The target is the protein with UniProt accession Q58102, and the sequence used here may cover just one domain of it.

Target sequence: LMDVHVLFSGGKDSSLSAVILKKLGYNPHLITINFGVIPSYKLAEETAKILGFKHKVITLDRKIVEKAADMIIEHKYPGPAIQYVHKTVLEILADEYSILADGTRRDDRVPKLSYSEIQSLEMRKNIQYITPLMGFGYKTLRHLASEFFILEEIKSGTKLSSDYEAEIRHILKERGESPEKYFPEHKQTRVVGLKKEI

The binder is an antibody Fv, numbered sequentially along each chain.

Starting design: VH: EVQLVESGGGLVKPGGSLRLSCAASGFTFSDYYMSWVRQTPEKRLEWVAYISTSGSTIYFPDSVQGRFTISRDNAKNSLYLQMNSLRAEDTAVYYCAREPWYESEYFDYWGQGTTVTVSS VL: DIVMTQTPLSLSVTPGQPASISCKSSQSLLHYQGKTYLNWYLQKPGQSPQLLIYEVSNRFSGVPDRFSGSGSGTDFTLKISRVEAEDVGVYYCMQSIQLPYTFGGGTKVEIK

Here is the predicted structure of the unmutated complex.
């Protein structure tokens, strides 16, 4: 079995990516990134237990999300900052792991590597970067999610999220900014149970 | 065929209480988020309550927070809105509305509505 | 709370002619992950609201292709390419990017 390291938030997309990779014969290892700002990883740990996959929290340099906050304050829009963090995380993990995956979808905008960025990452680091959901449209992803998961919606900013946003919100608040100015209090989804064995 | 049927509206004095019900059929009720949306006499639409599929997550706007309670009974395919301490401004037609569970933050089907009138 | 402003308040249209309704939000409805959370509803006389368009431009099942939505950020438009008698009613936009969900004030469409 080939080991694959999956960037994991505990949300439906990263969870479905891990399930698909398991069904394809990989041995998934879930990785949740933390930056030492707050313990944002705890909900992801709970979901990893529900899914039954090995899970690890990796703490990276807080400066990465400090720079992301700088970018948000300067540009007044979080997209480029989220993209920067995700790309930086992938670069760092690529030094340690040879097969990386995440929950990026065909219809996602940010975070999402372009074709040339993927080629560059893979060639420079001699790795494989797998995005199992890229071949599926909305209807297929909805069907697969309904087959495997019990989902709960939570309001962003009121529960911890492992998609980088929670720690960046915290830094913005420390700097006297209102995080709601940049990150709407949108409902987010987490996996709270399984309907079907994996 | 999706059906949502509200009941329990009526005339009530300020400070009074009403309990609204919504009976669902034609779909798997437990797979849908549910909301109550009201339409004032001025024809403005206001969202007033949200409940997740399991009932574990509930939201209200400030205008009704602390006065309204939402619940569901998935075994009976029923949604409820308990309205307490009613005020004249709560006068409206109350609709139950369903929200698909998957990435669909819109109301795809609405019931017929039930009228609540709060006056002396 | 996000304020949703619709113009015009009412619109009288000759059958077969186009109609256009504007909706403006007090904040961007574009989530940084790429979705824009703007929806349109029609309430026909004596009926409850019905979904027409979700996420700016996607027609809901059974909605005729004479209805189209467009826009981005804070500025959105619903167009009816050729108004028919069955299109009369009040049109509402709604934002669902954040709670509380909020609606525009409505645009009444009538036939001349």
């Amino acid at each position: 079995l080939m080991d694959v390291h999956v960037l994991f938030s505990g949300g439906k997309d990263s969870s479905l990516s891990a399930v698909i990779l398991k069904k394809l014969g990989y041995n998934p290892h879930l990785i949740t990134i933390n930056f030492g700002v707050i313990p944002s990883y705890k909900l992801a740990e709970e979901t990893a237990k529900i899914l039954g996959f090995k899970h690890k929290v990796i703490t990276l340099d807080r400066k990465i999300v400090e720079k992301a906050a700088d970018m948000i304050i300067e540009h007044k829009y979080p997209g480029p900052a989220i993209q920067y963090v995700h790309k930086t995380v992938l670069e760092i993990l690529a030094d340690e792991y040879s097969i990386l995956a995440d929950g990026t979808r065909r219809d996602d905008r940010v975070p999402k590597l372009s074709y040339s960025e993927i080629q560059s990452l893979e060639m420079r680091k001699n790795i494989q970067y797998i995005t199992p959901l890229m071949g599926f449209g909305y209807k297929t992803l909805r069907h697969l999610a309904s087959e495997f998961f019990i989902l709960e919606e939570i309001k962003s900013g009121t529960k911890l999220s492992s998609d980088y946003e929670a720690e960046i919100r915290h830094i913005l608040k420390e700097r006297g900014e209102s995080p709601e100015k940049y990150f709407p209090e949108h409902k987010q989804t987490r996996v709270v149970g399984l309907k079907k064995e994996i | 065929e999706v059906q949502l049927v509200e009941s329990g509206g009526g005339l009530v004095k300020p400070g009074g209480s009403l309990r609204l019900s919504c009976a669902a059929s034609g779909f798997t009720f437990s797979d849908y988020y549910m909301s109550w949306v009201r339409q004032t006499p001025e024809k403005r639409l206001e969202w007033v309550a949200y409940i997740s599929t399991s009932g574990s997550t509930i939201y209200f706007p400030d205008s009704v927070q602390g006065r309204f309670t939402i619940s569901r009974d998935n075994a009976k395919n029923s949604l409820y809105l308990q309205m307490n301490s009613l005020r004249a401004e709560d006068t409206a037609v109350y609709y139950c509305a369903r929200e698909p569970w998957y990435e669909s933050e819109y109301f795809d089907y609405w019931g017929q509505g039930t009228t609540v009138t709060v006056s002396s | 709370d996000i304020v949703m402003t619709q113009t015009p308040l009412s619109l009288s249209v000759t059958p077969g002619q186009p109609a256009s309704i504007s909706c403006k939000s007090s904040q961007s409805l574009l989530h940084y992950q790429g979705k824009t959370y703007l929806n349109w509803y029609l309430q026909k006389p004596g009926q409850s609201p019905q979904l027409l368009i979700y996420e700016v431009s996607n027609r809901f099942s059974g909605v005729p292709d004479r209805f189209s939505g467009s826009g981005s950020g804070t500025d959105f438009t619903l167009k009816i390419s050729r108004v028919e008698a069955e299109d009369v009613g009040v049109y509402y936009c709604m934002q669902s990017i954040q709670l509380p969900y909020t609606f525009g004030g409505g645009t009444k469409v009538e036939i001349k």

The site on the target combines a basic patch (Lys12, Arg105), a helix running through Tyr138 and Arg142, a strand around Glu153, and a stretch from Phe183 to Lys187. At the start, the heavy chain covers the patch, helix and strand, while the light chain lies around target Tyr77 and His186. All structures and changes in binding are computed rather than measured, and reflect how a structure prediction model rates each variant's interface.

The first design combines heavy-chain Glu103Asp + Ser104Glu with light-chain Lys35Arg, and it ranks worse than the starting Fv. Heavy-chain Asp103 keeps the salt bridges to target Lys12 and Arg105 but loses the longer glutamate's packing against Lys12 and Tyr138. Heavy-chain Glu104 gains a hydrogen bond to target Tyr138 and a salt bridge to Arg142, while light-chain Arg35 brings a positive charge close to target Arg105. Lost packing and repulsion may outweigh the gains. The starting Fv remains the parent, the best design so far on which the next is built.

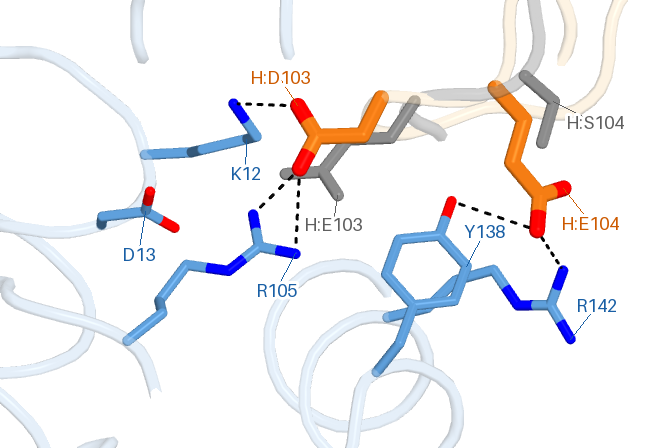
Heavy-chain Glu103Asp + Ser104Glu, with old side chains in gray, new ones in orange, and target Lys12, Asp13, Arg105, Tyr138 and Arg142 in blue. Only one of the repeated predictions is pictured each time, with dashes for its possible hydrogen bonds; the text goes by what most predictions agree on, which may be fewer bonds.

With heavy-chain Ser54Thr + Glu103Asp and light-chain Leu99Met, the modelled interaction gets far weaker. In the parent, heavy-chain Ser54 has no lasting contact, heavy-chain Glu103 pairs with the basic patch, and light-chain Leu99 rests against target Lys187. The variant cannot be placed reliably on the target, so there are no new contacts to explain the drop.

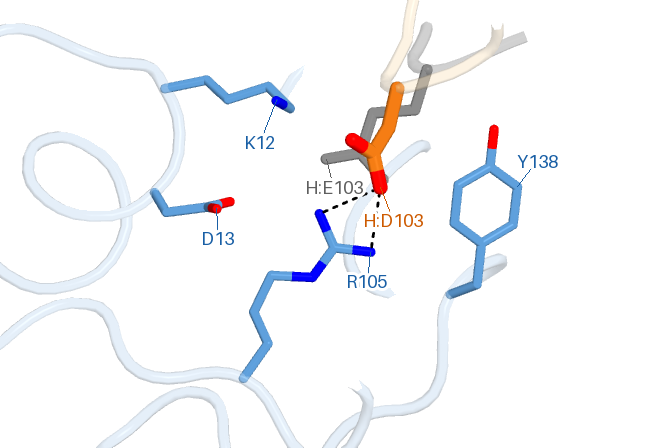
Heavy-chain Glu103Asp beside target Lys12, Asp13, Arg105 and Tyr138.

Heavy-chain Ser104Glu on its own ranks better. Serine only grazes target Tyr138, whereas glutamate is long enough to lie against it and form a hydrogen bond, which probably explains the gain. Elsewhere, heavy-chain Tyr33 picks up a hydrogen bond to target Glu153, and heavy-chain Glu99 and Glu105 no longer crowd that acidic residue. This design becomes the parent.

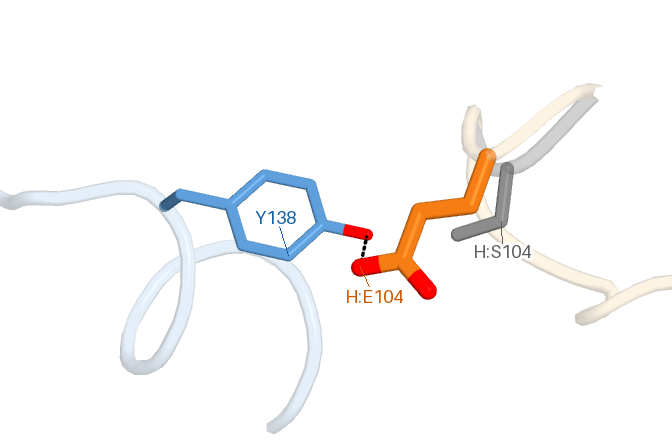
Heavy-chain Ser104Glu next to target Tyr138.

Heavy-chain Glu103Asp with light-chain Gln33Arg + Lys35Arg weakens the modelled interaction. Light-chain Arg33 keeps the backbone hydrogen bond to target Arg109, adds another to Val110 and forms a salt bridge with Asp108. However, heavy-chain Asp103 gives up packing against target Lys12, and light-chain Arg35 again sits near target Arg105. The added polar contacts apparently do not cover those costs, and none of the swaps is kept.

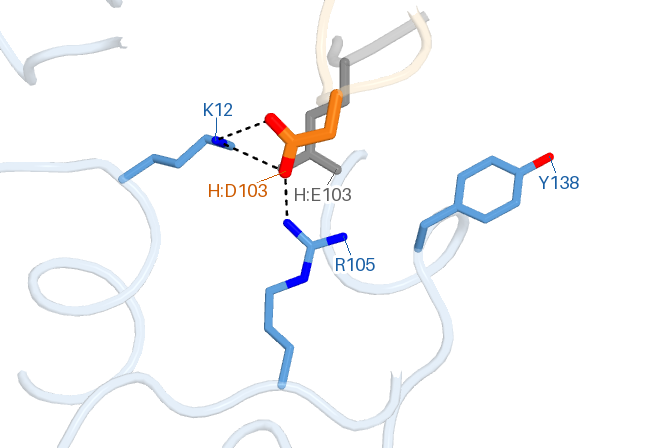
Heavy-chain Glu103Asp with target Lys12, Arg105 and Tyr138.

The single swap heavy-chain Tyr102Phe ranks worse than the parent. Both rings touch target Lys12, Tyr138, Leu141, Arg142 and Ala145, so the local contacts do not explain the result. The cost may be indirect: heavy-chain Tyr33 and Thr57 lose hydrogen bonds to target Glu153, and heavy-chain Glu99 and Glu105 are again close to its negative charge. The parent keeps its tyrosine.

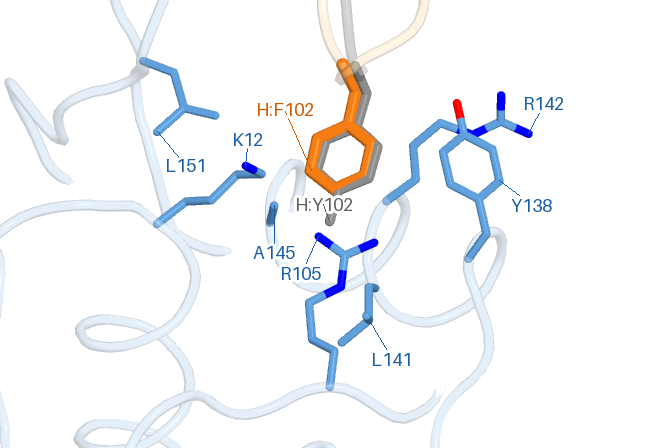
Heavy-chain Tyr102Phe among target Lys12, Arg105, Tyr138, Leu141, Arg142, Ala145 and Leu151.

Combining heavy-chain Asp31Tyr + Glu103Asp with light-chain Lys35Arg gives a design that ranks far worse. Of the residues replaced, only heavy-chain Glu103 engages the target steadily in the parent. Shortening it may contribute, but the prediction offers no dependable arrangement of the complex in which to check.

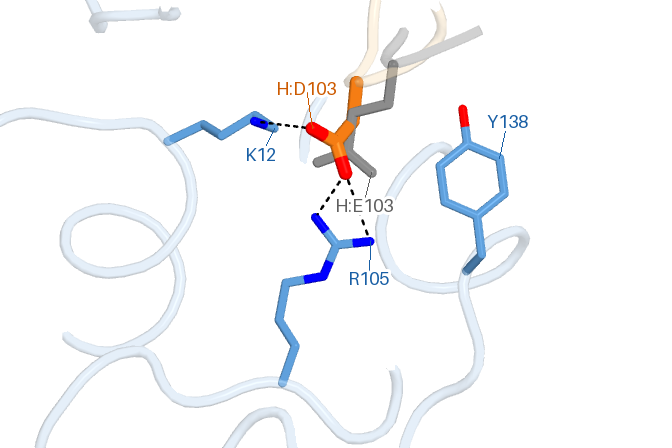
Heavy-chain Glu103Asp near target Lys12, Arg105 and Tyr138.

Heavy-chain Ser54Arg with light-chain Lys35Arg leaves the ranking about level. Heavy-chain Arg54 reaches target Ile150, where serine made no regular contact, and light-chain Arg35 stays as uninvolved as the lysine it replaces. Heavy-chain Glu105 also gains a salt bridge to target Lys187, but these additions bring no clear benefit and the parent stands.

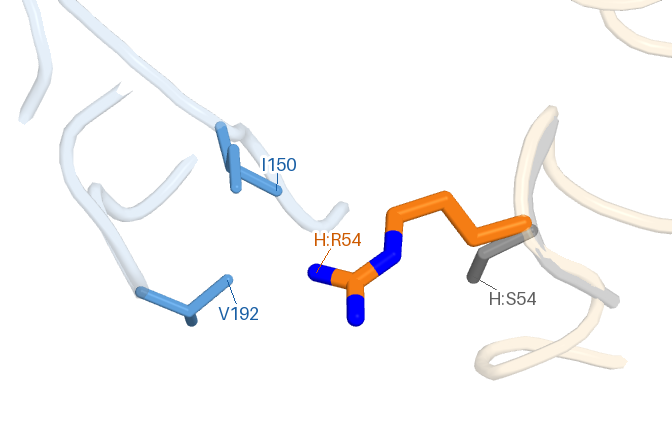
Heavy-chain Ser54Arg with target Ile150 and Val192.

When heavy-chain Glu103Asp + Glu104Ser accompanies light-chain Lys35Arg, the modelled interaction becomes much weaker. Returning heavy-chain position 104 to serine removes its hydrogen bond and packing with target Tyr138. Heavy-chain Asp103 still touches target Lys12 but forms a salt bridge only with Arg105, which again has light-chain Arg35 nearby. The large drop plausibly comes from undoing a useful swap while also disturbing the basic patch.

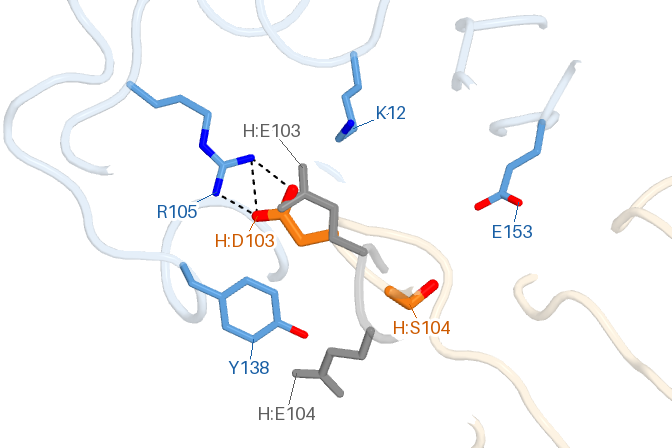
Heavy-chain Glu103Asp + Glu104Ser with target Lys12, Arg105, Tyr138 and Glu153.

The design carrying heavy-chain Tyr50Trp + Ser52Asn ranks better. Tryptophan gives up the tyrosine's hydrogen bond to target Glu153, but its broader ring lies against both Glu153 and Lys187. Asparagine, replacing an unengaged serine, touches target Glu153 and supplies a hydrogen bond of its own. Heavy-chain Glu105 also pairs with target Lys187. The two swaps seem to share the work of packing and hydrogen bonding, though neither is tested alone. Both pass into the new parent.

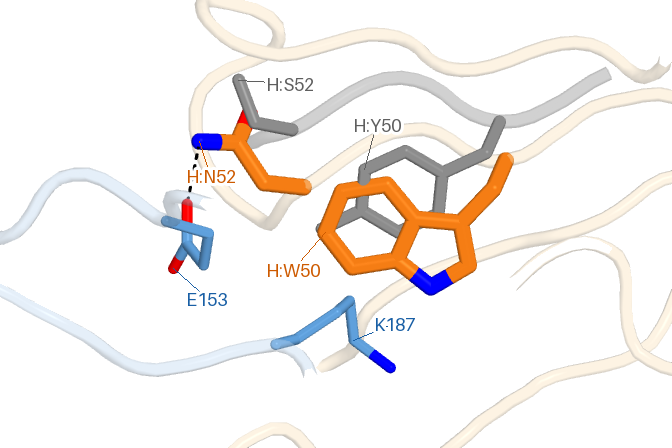
Heavy-chain Tyr50Trp + Ser52Asn beside target Glu153 and Lys187.

On this parent, heavy-chain Tyr102Phe makes little difference to the ranking. Removing the hydroxyl costs a hydrogen bond to target Arg105, but the ring keeps its place against Lys12, Tyr138, Leu141 and Arg142, and the backbone gains a hydrogen bond to Tyr138. These changes may roughly cancel, and the swap is not adopted here.

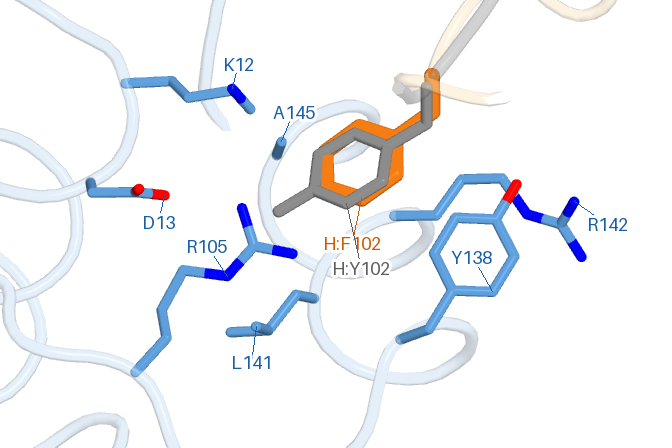
Heavy-chain Tyr102Phe surrounded by target Lys12, Asp13, Arg105, Tyr138, Leu141, Arg142 and Ala145.

With heavy-chain Ser54Arg + Tyr102Phe, the modelled interaction gets stronger. Unlike serine, heavy-chain Arg54 lies against target Ile150 and hydrogen-bonds to the backbone of Leu151. Heavy-chain Phe102 packs against target Arg105 in place of the tyrosine's hydrogen bond. Since Tyr102Phe alone is neutral on the same parent, the arginine appears to make the difference, although it may need the phenylalanine. Its backbone hydrogen bond is absent from the earlier, neutral Ser54Arg design, which could explain the contrast. Both swaps join the parent.

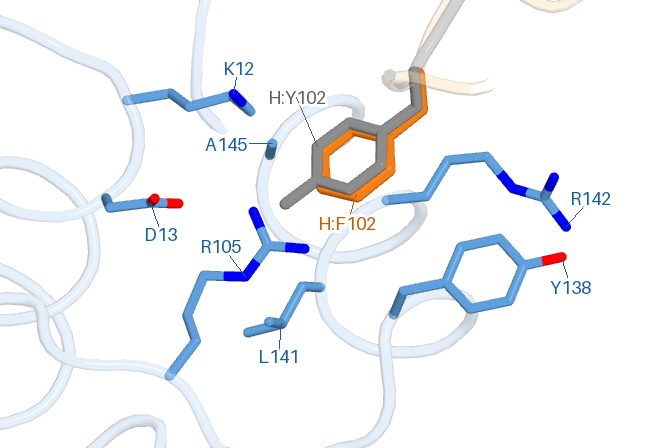
Heavy-chain Tyr102Phe with target Lys12, Asp13, Arg105, Tyr138, Leu141, Arg142 and Ala145.

Heavy-chain Ser35Asn with light-chain Lys35Arg + Glu55Lys ranks about the same as the parent. None of the original residues holds a steady contact, and of the replacements only light-chain Arg35 does. It forms a salt bridge with target Asp108 and a hydrogen bond to the backbone of Asp107, gains perhaps offset by its closeness to target Arg105. The parent is unchanged.

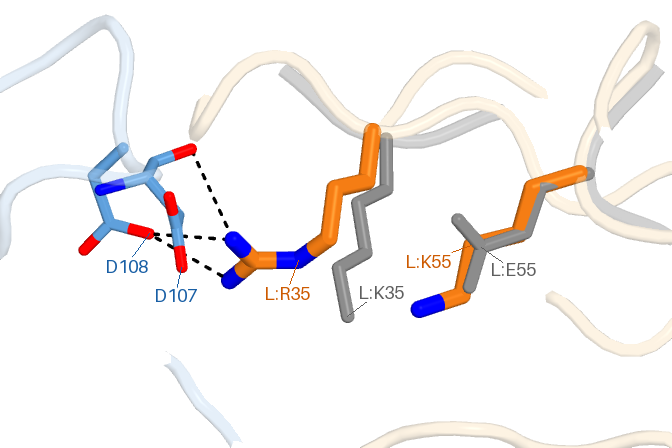
Light-chain Lys35Arg + Glu55Lys with target Asp107 and Asp108.

After light-chain Leu30Val, the modelled interaction is essentially as strong as before. The shorter valine loses the leucine's contact with target Tyr77, while heavy-chain Glu104 gains a salt bridge to target Arg142. Either the lost contact matters little or the gain makes up for it. Leucine stays.

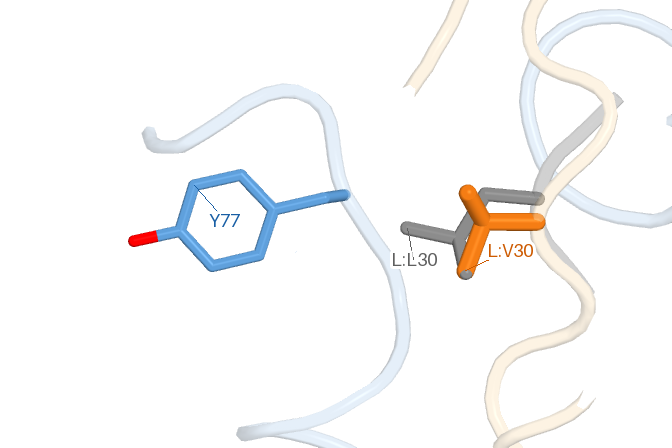
Light-chain Leu30Val and target Tyr77.

Light-chain Gly34Glu ranks on a par with the parent. Glycine just brushes target Arg109, and glutamate makes only glancing contact with Arg109 and His186, probably too little for its charge to count. New contacts elsewhere, including a salt bridge from heavy-chain Arg54 to target Glu152, bring no clear gain, and the swap is left out.

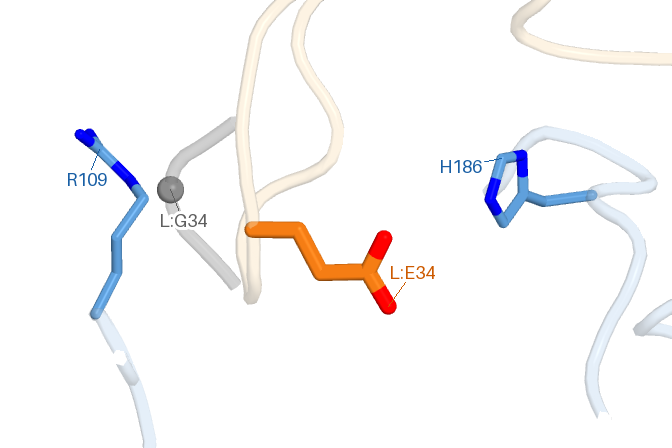
Light-chain Gly34Glu with target Arg109 and His186.

The best design overall carries heavy-chain Tyr50Trp + Ser52Asn + Ser54Arg + Tyr102Phe + Ser104Glu and the original light chain. It ranks far better than the starting Fv, and its interface is predicted with confidence.

Final design: VH: EVQLVESGGGLVKPGGSLRLSCAASGFTFSDYYMSWVRQTPEKRLEWVAWINTRGSTIYFPDSVQGRFTISRDNAKNSLYLQMNSLRAEDTAVYYCAREPWFEEEYFDYWGQGTTVTVSS VL: DIVMTQTPLSLSVTPGQPASISCKSSQSLLHYQGKTYLNWYLQKPGQSPQLLIYEVSNRFSGVPDRFSGSGSGTDFTLKISRVEAEDVGVYYCMQSIQLPYTFGGGTKVEIK

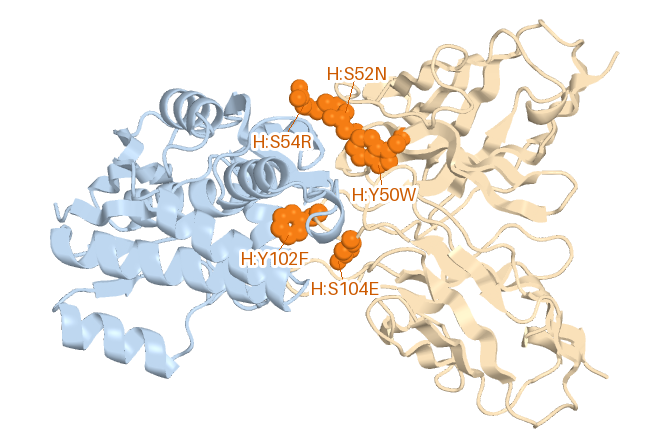
The whole final complex, with the target in pale blue, the binder in pale orange and the side chains that differ from the start as orange spheres.

Against this target, the predictions favor a heavy-chain CDR3 that is both aromatic and acidic. Heavy-chain Trp101 and a ring at 102 cover the target helix around Arg142, with the choice of tyrosine or phenylalanine depending on the rest of the binder. Heavy-chain glutamates reach target Lys12 and Arg105 from position 103, Tyr138 from 104, and Lys187 from 99 and 105. Along the target strand, the preferred arrangement has heavy-chain Tyr33, Trp50 and Asn52 providing packing and hydrogen bonds around target Glu153, with heavy-chain Arg54 reaching the backbone of target Leu151.

The modelled interface also rests on light-chain Tyr32 against target Tyr77, Pro78, Ile82 and Phe183, and on light-chain His31, Tyr37, Ile97, Gln98, Leu99 and Tyr101 along target Pro184 to Lys187, although none of these is varied alone. The main things to avoid are a return to serine at heavy-chain 104 and aspartate at heavy-chain 103. The aspartate is never isolated, but every design containing it ranks worse. Extra charged residues at light-chain 33 or 34, or arginine at light-chain 35 near target Arg105, show no predicted benefit in the designs tried.